Sequential Edits to a Nanobody Against Adenine Phosphoribosyltransferase

The target was adenine phosphoribosyltransferase from Synechococcus sp., in the sequence: MDLKTLIREIPDFPKPGILFRDYTTVLKDPQGWRYSIDRLTELIKPLEPTAIVGIESRGFILGAPLAYQLGLGFVPVRKPGKLPADTHSVEYELEYGSDRLEIHQDALAPGDRVVVVDDLIATGGTASATATLIDRCSATLAGFAFVIELEGLNGRDRLPEVPIISLVSYD
The starting binder was a nanobody, numbered sequentially along its chain rather than by an antibody scheme: QVQLQESGGGLVQAGGSLRLSCKASGIIYRKNIYTWYRQAPGKERELVALIVGGLSINTVDSVKGRFTISRDNVQNTVYLEMNNLKPEDTAVYYCNADDTRESTMYWGQGTQVTVSS
All structures and all effects on binding described here were computed from models, and none has been tested by experiment.

1. The first variant combined p.Ser56Leu, in CDR2, with p.Asp98Trp, in CDR3. Ser56 had no lasting contact with the target, whereas Asp98 formed a salt bridge with the target's Arg39. The predicted consequence for complex formation was a loss, and a large one, so the starting design remained the current lead. Leu56 still found no partner. Trp98 hydrogen-bonded to the main chain of the target's Leu167 and lay against that residue, but it left Arg39 without its partner. The likely reason is that a neutral indole could not replace the carboxylate's charge.

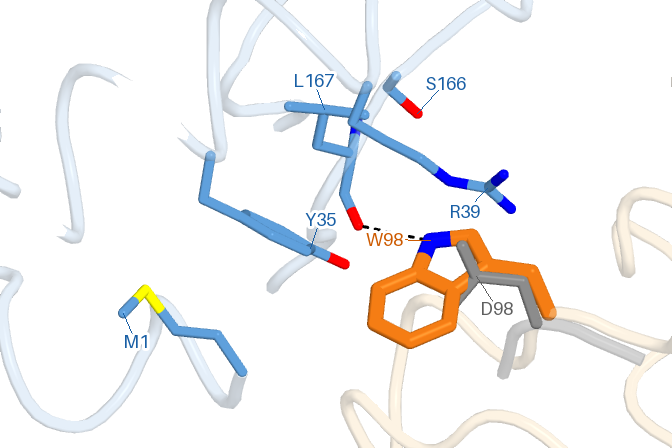
Close-up of p.Asp98Trp with the target's Met1, Tyr35, Arg39, Ser166 and Leu167, showing the old side chain in gray, the new one in orange and the target's residues in blue. Throughout, dashed lines are the polar contacts of just the one model drawn; the text counts only contacts that most of the models share.

2. The next variant paired p.Tyr29Ile in CDR1 with p.Ser103Arg in CDR3. In the current lead, Tyr29 lay against the target's Glu151, while Ser103 hydrogen-bonded to Asp2 and rested on Lys4. The variant was annotated, by prediction, as strongly affinity-reducing, and neither edit was kept. The modelled positions of both new side chains were too uncertain to read contacts from. One plausible reason is size, since arginine is far bulkier than the serine it replaced, but the separate effects of the two edits could not be told apart.

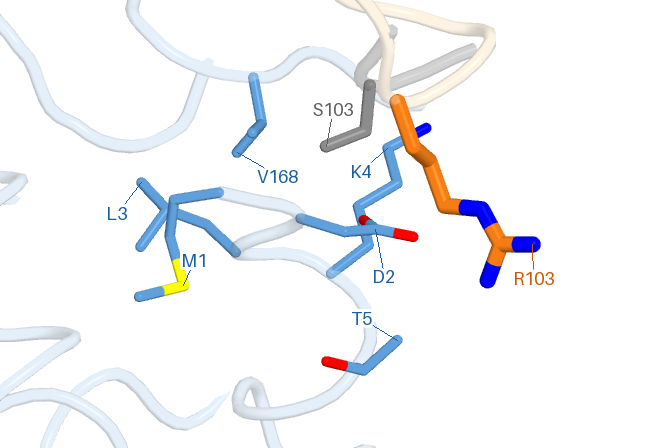
Close-up of p.Ser103Arg with the target's Met1, Asp2, Leu3, Lys4, Thr5 and Val168.

3. Here p.Thr59Val, in CDR2, accompanied p.Asp98Gly. Thr59 only grazed the target's Pro46, and Asp98 again supplied the salt bridge to Arg39. In this variant the binder's predicted hold on the target was far weaker, and the current lead stood. Neither Val59 nor Gly98 made a lasting contact. Elsewhere, the binder's Leu47 moved against Pro46 and its Met105 against Arg39, without rescuing the prediction. Glycine has no side chain with which to answer Arg39's charge, which probably accounts for much of the loss.

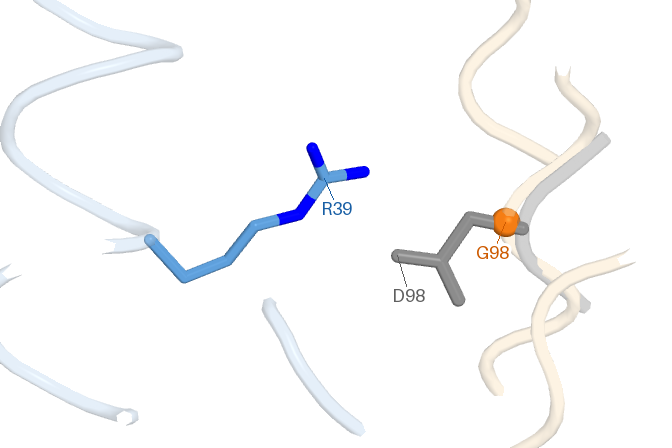
Close-up of p.Asp98Gly with the target's Arg39.

4. This variant carried p.Tyr29Phe and p.Ser56Pro. Tyr29 lay against the target's Glu151, and Ser56 had no lasting partner. The predicted classification was affinity-neutral, and the current lead was retained. Phe29 lost the contact with Glu151, and Pro56 gained none. The binder's Leu50 shifted from Pro46 to Leu43, while its Met105 came to rest on Arg39. These small exchanges may have cancelled out.

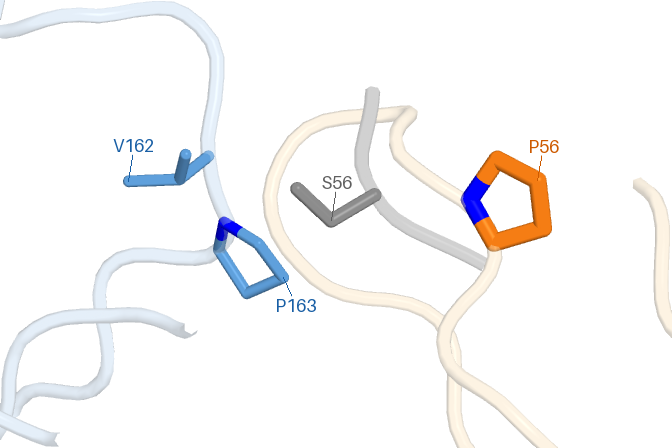
Close-up of p.Ser56Pro with the target's Val162 and Pro163.

5. Two neighbours in CDR2 changed together, p.Leu55Ile and p.Ser56Asn. Leu55 made only slight contact with the target's Glu161, and Ser56 made none that lasted. The predicted outcome was essentially no change in affinity, so neither edit was carried forward. Ile55 settled against Val162 and Pro163, an apolar match, yet the prediction did not register a benefit. Asn56 remained without a partner. The contacts alone do not explain why the added packing counted for so little.

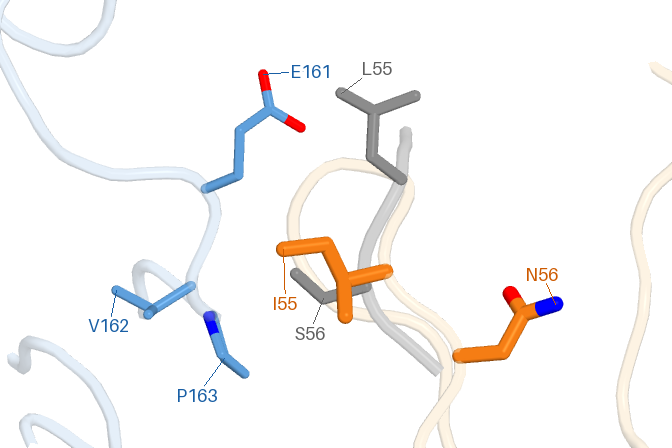
Close-up of p.Leu55Ile and p.Ser56Asn with the target's Glu161, Val162 and Pro163.

6. The sixth variant joined p.Val52Ala to p.Asn58Met, both in CDR2. Val52 packed against the target's Ile164 and Ile165, and Asn58 lightly touched Pro46, Leu47 and Pro163. The predicted consequence for complex formation was a loss, plain but not among the largest, and the current lead was unchanged. Ala52 kept only faint contact with the two isoleucines. Met58 packed more fully against Pro46, Leu47 and Pro163, and the binder's Leu50 gained contact with Leu43. Those additions apparently did not compensate for the smaller side chain at position 52.

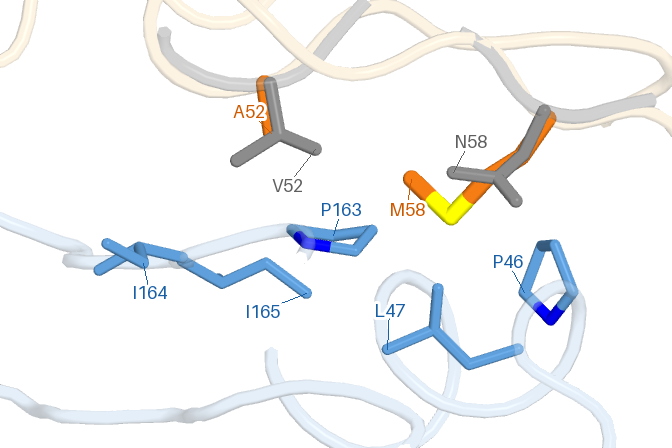
Close-up of p.Asn58Met and p.Val52Ala with the target's Pro46, Leu47, Pro163, Ile164 and Ile165.

7. In CDR3, p.Ser103Ile was combined with p.Met105His. Ser103 hydrogen-bonded to the target's Asp2 and rested on Lys4, while Met105 made marginal contact with Tyr35 and Arg39. The computed annotation was affinity-reducing, by a large margin, and both edits were dropped. Ile103 packed against Asp2, Lys4 and Val168 but could not form a side-chain hydrogen bond. His105 touched the same two residues as lightly as methionine had. The likely problem was a bulky, apolar side chain set beside two charged residues.

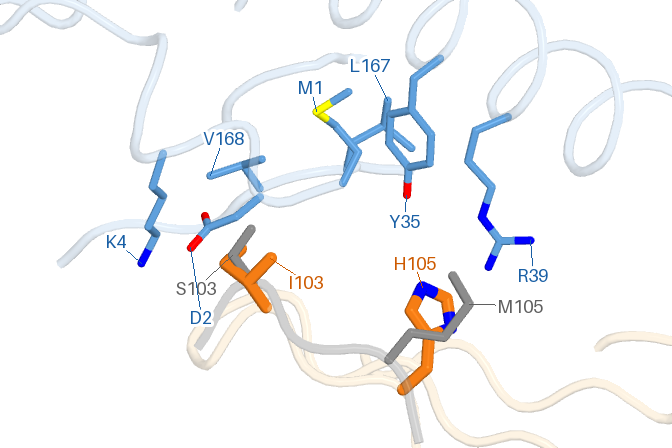
Close-up of p.Ser103Ile and p.Met105His with the target's Met1, Asp2, Lys4, Tyr35, Arg39, Leu167 and Val168.

8. This variant contained p.Tyr29Thr and p.Arg101Leu. Tyr29 lay against the target's Glu151. Arg101, in CDR3, formed salt bridges with Glu151 and Asp171, and its main chain hydrogen-bonded to Lys4. The binder's hold on the target was predicted to be essentially unchanged, and the current lead was kept. Thr29 had no lasting contact. Leu101 lost the salt bridges, but its main chain hydrogen-bonded to both Lys4 and Ser169, and its side chain packed against Tyr170 and Asp171. This new packing may have offset the lost charge pairing.

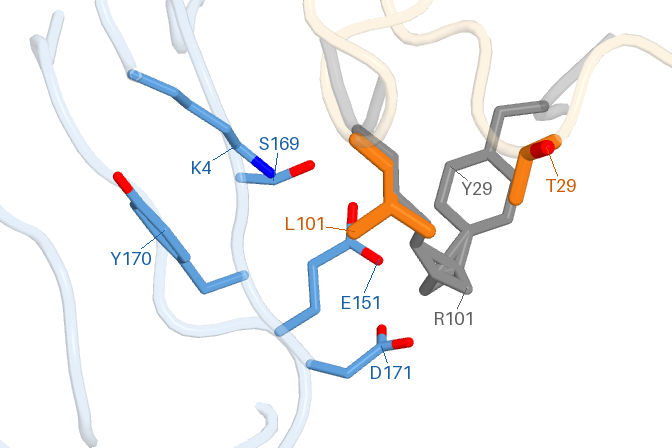
Close-up of p.Arg101Leu and p.Tyr29Thr with the target's Lys4, Glu151, Ser169, Tyr170 and Asp171.

9. The ninth variant brought together p.Ser56Trp and p.Asp98Gly. Ser56 was idle at the interface, and Asp98 held its salt bridge with the target's Arg39. The variant was classified, again by prediction, as strongly affinity-reducing, and the current lead stood. Trp56 packed against Pro163, a sensible aromatic contact with a proline, while Gly98 touched nothing lastingly. The gain at the edge of CDR2 apparently did not make up for the unpaired charge on Arg39.

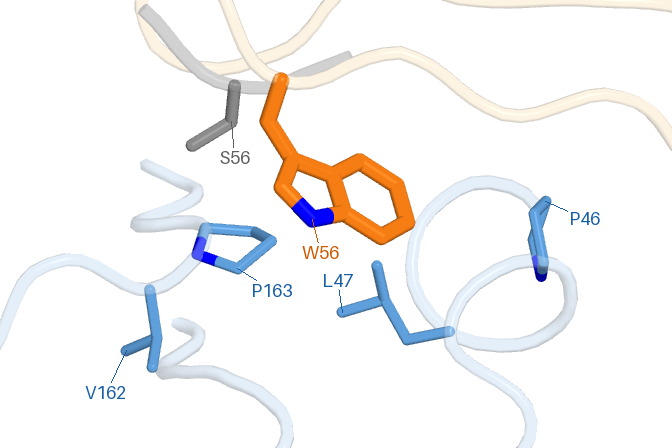
Close-up of p.Ser56Trp with the target's Pro46, Leu47, Val162 and Pro163.

10. Two CDR3 positions changed in this variant, p.Arg101Thr and p.Ser103His. Arg101 paired with the target's Glu151 and Asp171 and hydrogen-bonded to Lys4 through its main chain. Ser103 hydrogen-bonded to Asp2 and rested on Lys4. The predicted outcome was a large loss of affinity, and neither edit was adopted. Thr101 kept only the main-chain bond. His103 hydrogen-bonded to the main chain of Met1 and Leu3 and packed against Asp2, Leu3, Tyr35 and Val168. The binder's Lys31 turned from the like-charged Arg156 to a salt bridge with Glu151, and Met105 reached Arg39. With so many contacts gained, the size of the loss is not fully explained, though Thr101 replaced neither lost salt bridge.

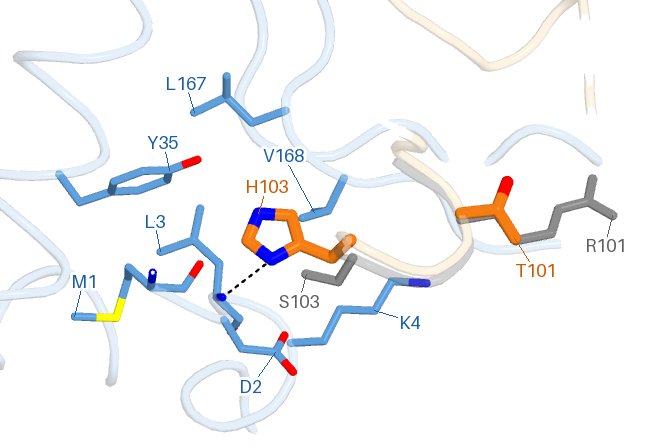
Close-up of p.Ser103His and p.Arg101Thr with the target's Met1, Asp2, Leu3, Lys4, Tyr35, Leu167 and Val168.

11. The next variant paired p.Leu50Glu in CDR2 with p.Thr100Leu in CDR3. Leu50 packed against the target's Pro46. Thr100 packed against Leu167 and Val168 and hydrogen-bonded to Ser169 through both side chain and main chain. The predicted consequence for complex formation was a large loss, leaving the current lead in place. Neither new side chain could be placed with confidence. A charged glutamate is a poor substitute for leucine against a proline, but the model could not show how much each edit contributed.

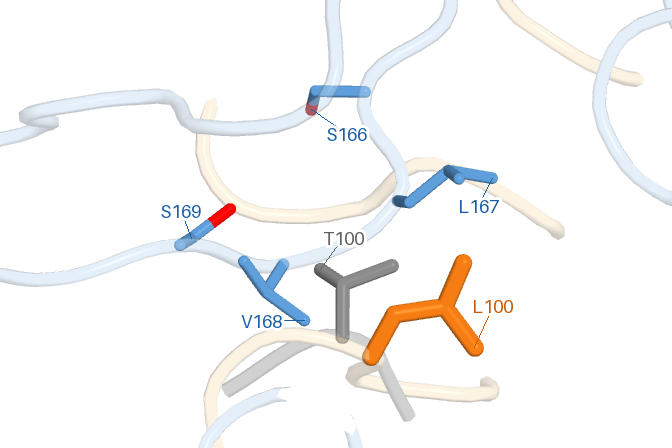
Close-up of p.Thr100Leu with the target's Ser166, Leu167, Val168 and Ser169.

12. Here p.Asp98Leu was combined with p.Arg101Ser, so both altered residues had formed salt bridges: Asp98 with the target's Arg39, and Arg101 with Glu151 and Asp171. The computed annotation was strongly affinity-reducing, and the current lead was retained. Leu98 packed against Leu167, and Ser101 kept only the main-chain hydrogen bond to Lys4. The binder's Lys31 formed a salt bridge with Glu151, and Ser103 moved against Asp2. The new contacts probably could not repay the charge pairing lost at two positions.

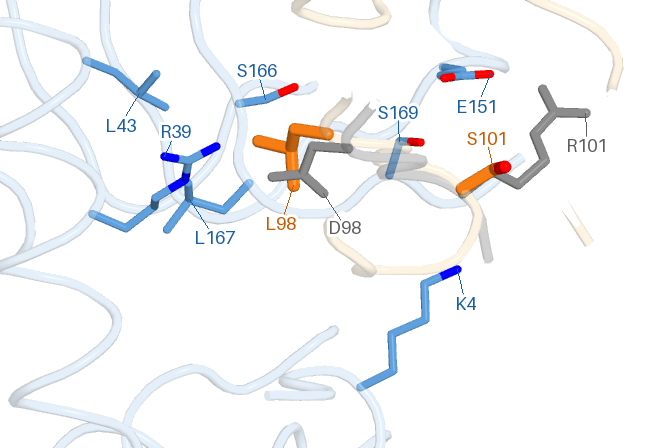
Close-up of p.Arg101Ser and p.Asp98Leu with the target's Lys4, Arg39, Leu43, Glu151, Ser166, Leu167 and Ser169.

13. This variant carried p.Val52His and p.Ser103Phe. Val52 packed against the target's Ile164 and Ile165, and Ser103 hydrogen-bonded to Asp2 and rested on Lys4. The binder's hold on the target was predicted to be far weaker, and the lead did not change. No dependable contacts could be read for either new residue. Histidine is more polar than valine and so suits two isoleucines less well, but the contribution of Phe103 could not be separated from it.

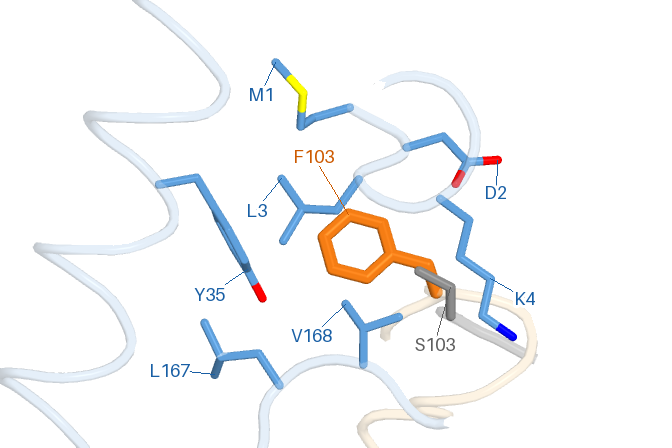
Close-up of p.Ser103Phe with the target's Met1, Asp2, Leu3, Lys4, Tyr35, Leu167 and Val168.

14. In CDR2, p.Val52Ile was joined to p.Ser56Pro. Val52 packed against the target's Ile164 and Ile165, while Ser56 had no lasting contact. The predicted classification was affinity-enhancing, by a plain margin, and both edits were carried into a new current lead. Ile52 kept both isoleucine contacts and added Pro163; Pro56 still touched nothing lastingly. The slightly larger apolar side chain probably filled this patch better, although the pair was never separated.

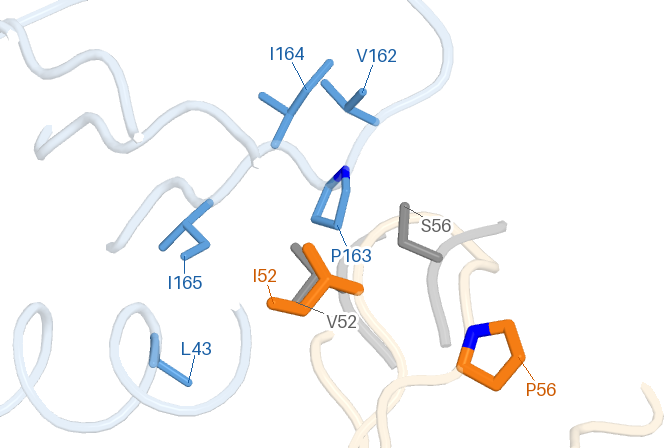
Close-up of p.Val52Ile and p.Ser56Pro with the target's Leu43, Val162, Pro163, Ile164 and Ile165.

15. Starting from that lead, the variant carried p.Leu50Ile and p.Ile52Tyr. Leu50 packed against the target's Pro46, and Ile52 against Pro163, Ile164 and Ile165. The predicted outcome was essentially no change in affinity, so Leu50 and Ile52 were kept. Ile50 only skimmed Leu43. Tyr52 hydrogen-bonded to the main chain of Leu43 and packed against Leu47, Pro163 and Ile165. Around them, the binder's Leu47 exchanged Glu42 for Pro46, Leu55 lost Val162 and Pro163, Pro56 reached Glu161, and Asn58 reached Pro163. Gains and losses seem to have balanced.

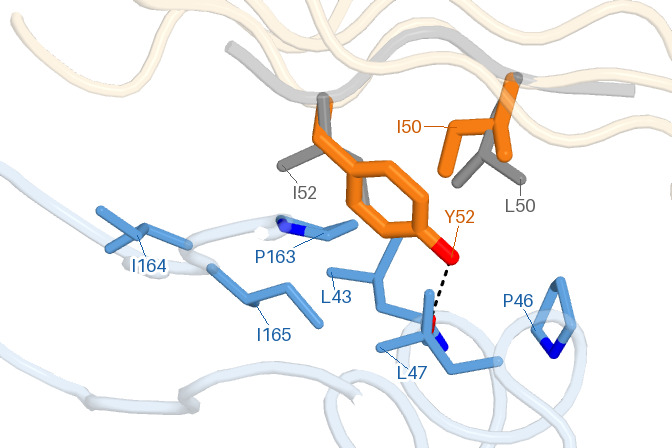
Close-up of p.Ile52Tyr and p.Leu50Ile with the target's Leu43, Pro46, Leu47, Pro163, Ile164 and Ile165.

16. The last variant combined p.Leu55Phe in CDR2 with p.Thr100Asn in CDR3. Leu55 now packed against the target's Val162 and Pro163. Thr100 touched Leu167 and Val168 and hydrogen-bonded to Ser169 through side chain and main chain. The predicted consequence for complex formation was a gain, again a plain one, and both edits entered the lead. Phe55 kept its two partners and added Glu161. Asn100 gave up Leu167 but kept Val168 and the bonds to Ser169, and added hydrogen bonds to Ser166. The binder's Lys31 also packed against Arg156, while Ile57 lost Pro163. The extra polar and apolar contacts plausibly acted together, and their shares remain unknown.

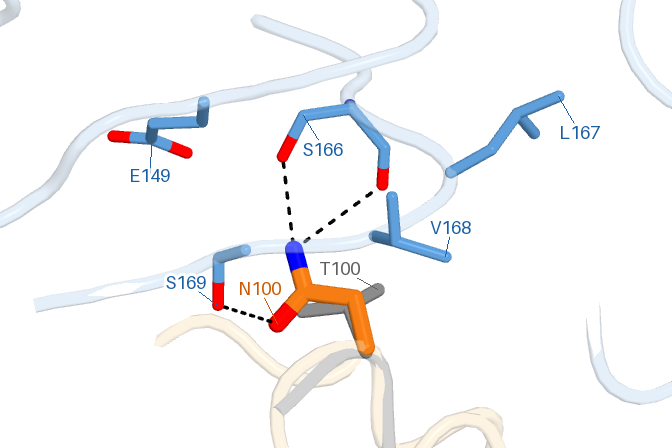
Close-up of p.Thr100Asn with the target's Glu149, Ser166, Leu167, Val168 and Ser169.

The sixteenth variant was therefore the best design overall. It carried p.Val52Ile, p.Leu55Phe, p.Ser56Pro and p.Thr100Asn, and was predicted to bind far more strongly than the starting nanobody. Its sequence was: QVQLQESGGGLVQAGGSLRLSCKASGIIYRKNIYTWYRQAPGKERELVALIIGGFPINTVDSVKGRFTISRDNVQNTVYLEMNNLKPEDTAVYYCNADDNRESTMYWGQGTQVTVSS

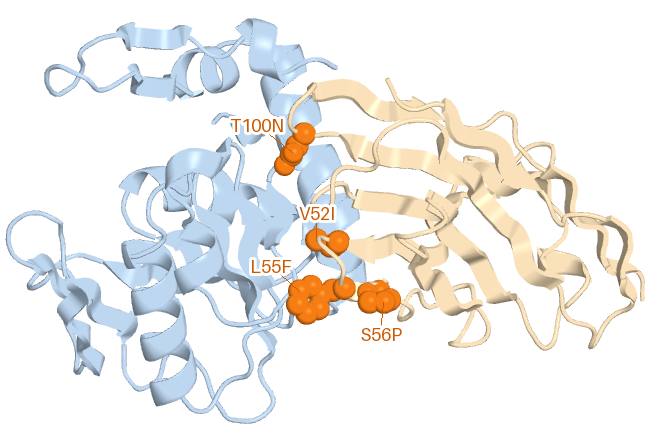
The whole final complex, with the target in pale blue, the binder in pale orange and the side chains that differ from the start as orange spheres.

Taken together, the predictions favored a binder that met this target with apolar side chains from CDR2 and with charged and polar ones from CDR3. Position 52 favored a branched, apolar residue against the target's Pro163, Ile164 and Ile165: isoleucine appeared in a gain, alanine and histidine in losses, and tyrosine was tolerated. Position 55 suited a large apolar side chain, with phenylalanine favored beside Val162 and Pro163. Leu50 was best left apolar; isoleucine was tolerated there, whereas glutamate appeared in a large loss. Position 56 accepted proline or asparagine without evident cost.

In CDR3, Asp98 was the clearest requirement. Tryptophan, glycine and leucine all removed its salt bridge with the target's Arg39, and every variant that lost it was predicted to be far weaker, though always with a second edit present. Position 100 favored a side chain able to hydrogen-bond with Ser166 and Ser169, as asparagine did. Position 103 favored the small, polar serine near Asp2 and Lys4; arginine, isoleucine, histidine and phenylalanine all accompanied large losses, again never alone. Arg101 was more forgiving, since leucine was tolerated, but threonine and serine, which replaced neither its charge nor its bulk, appeared only in weakened variants. Tyr29 tolerated phenylalanine and threonine, so its contact with Glu151 seemed dispensable.

The predictions therefore advise against leaving Arg39 unpaired, crowding position 103, or placing charge or strong polarity against the target's proline and isoleucine patch. Because every variant changed two residues, these remain lessons about combinations, and testing the edits singly would sharpen them.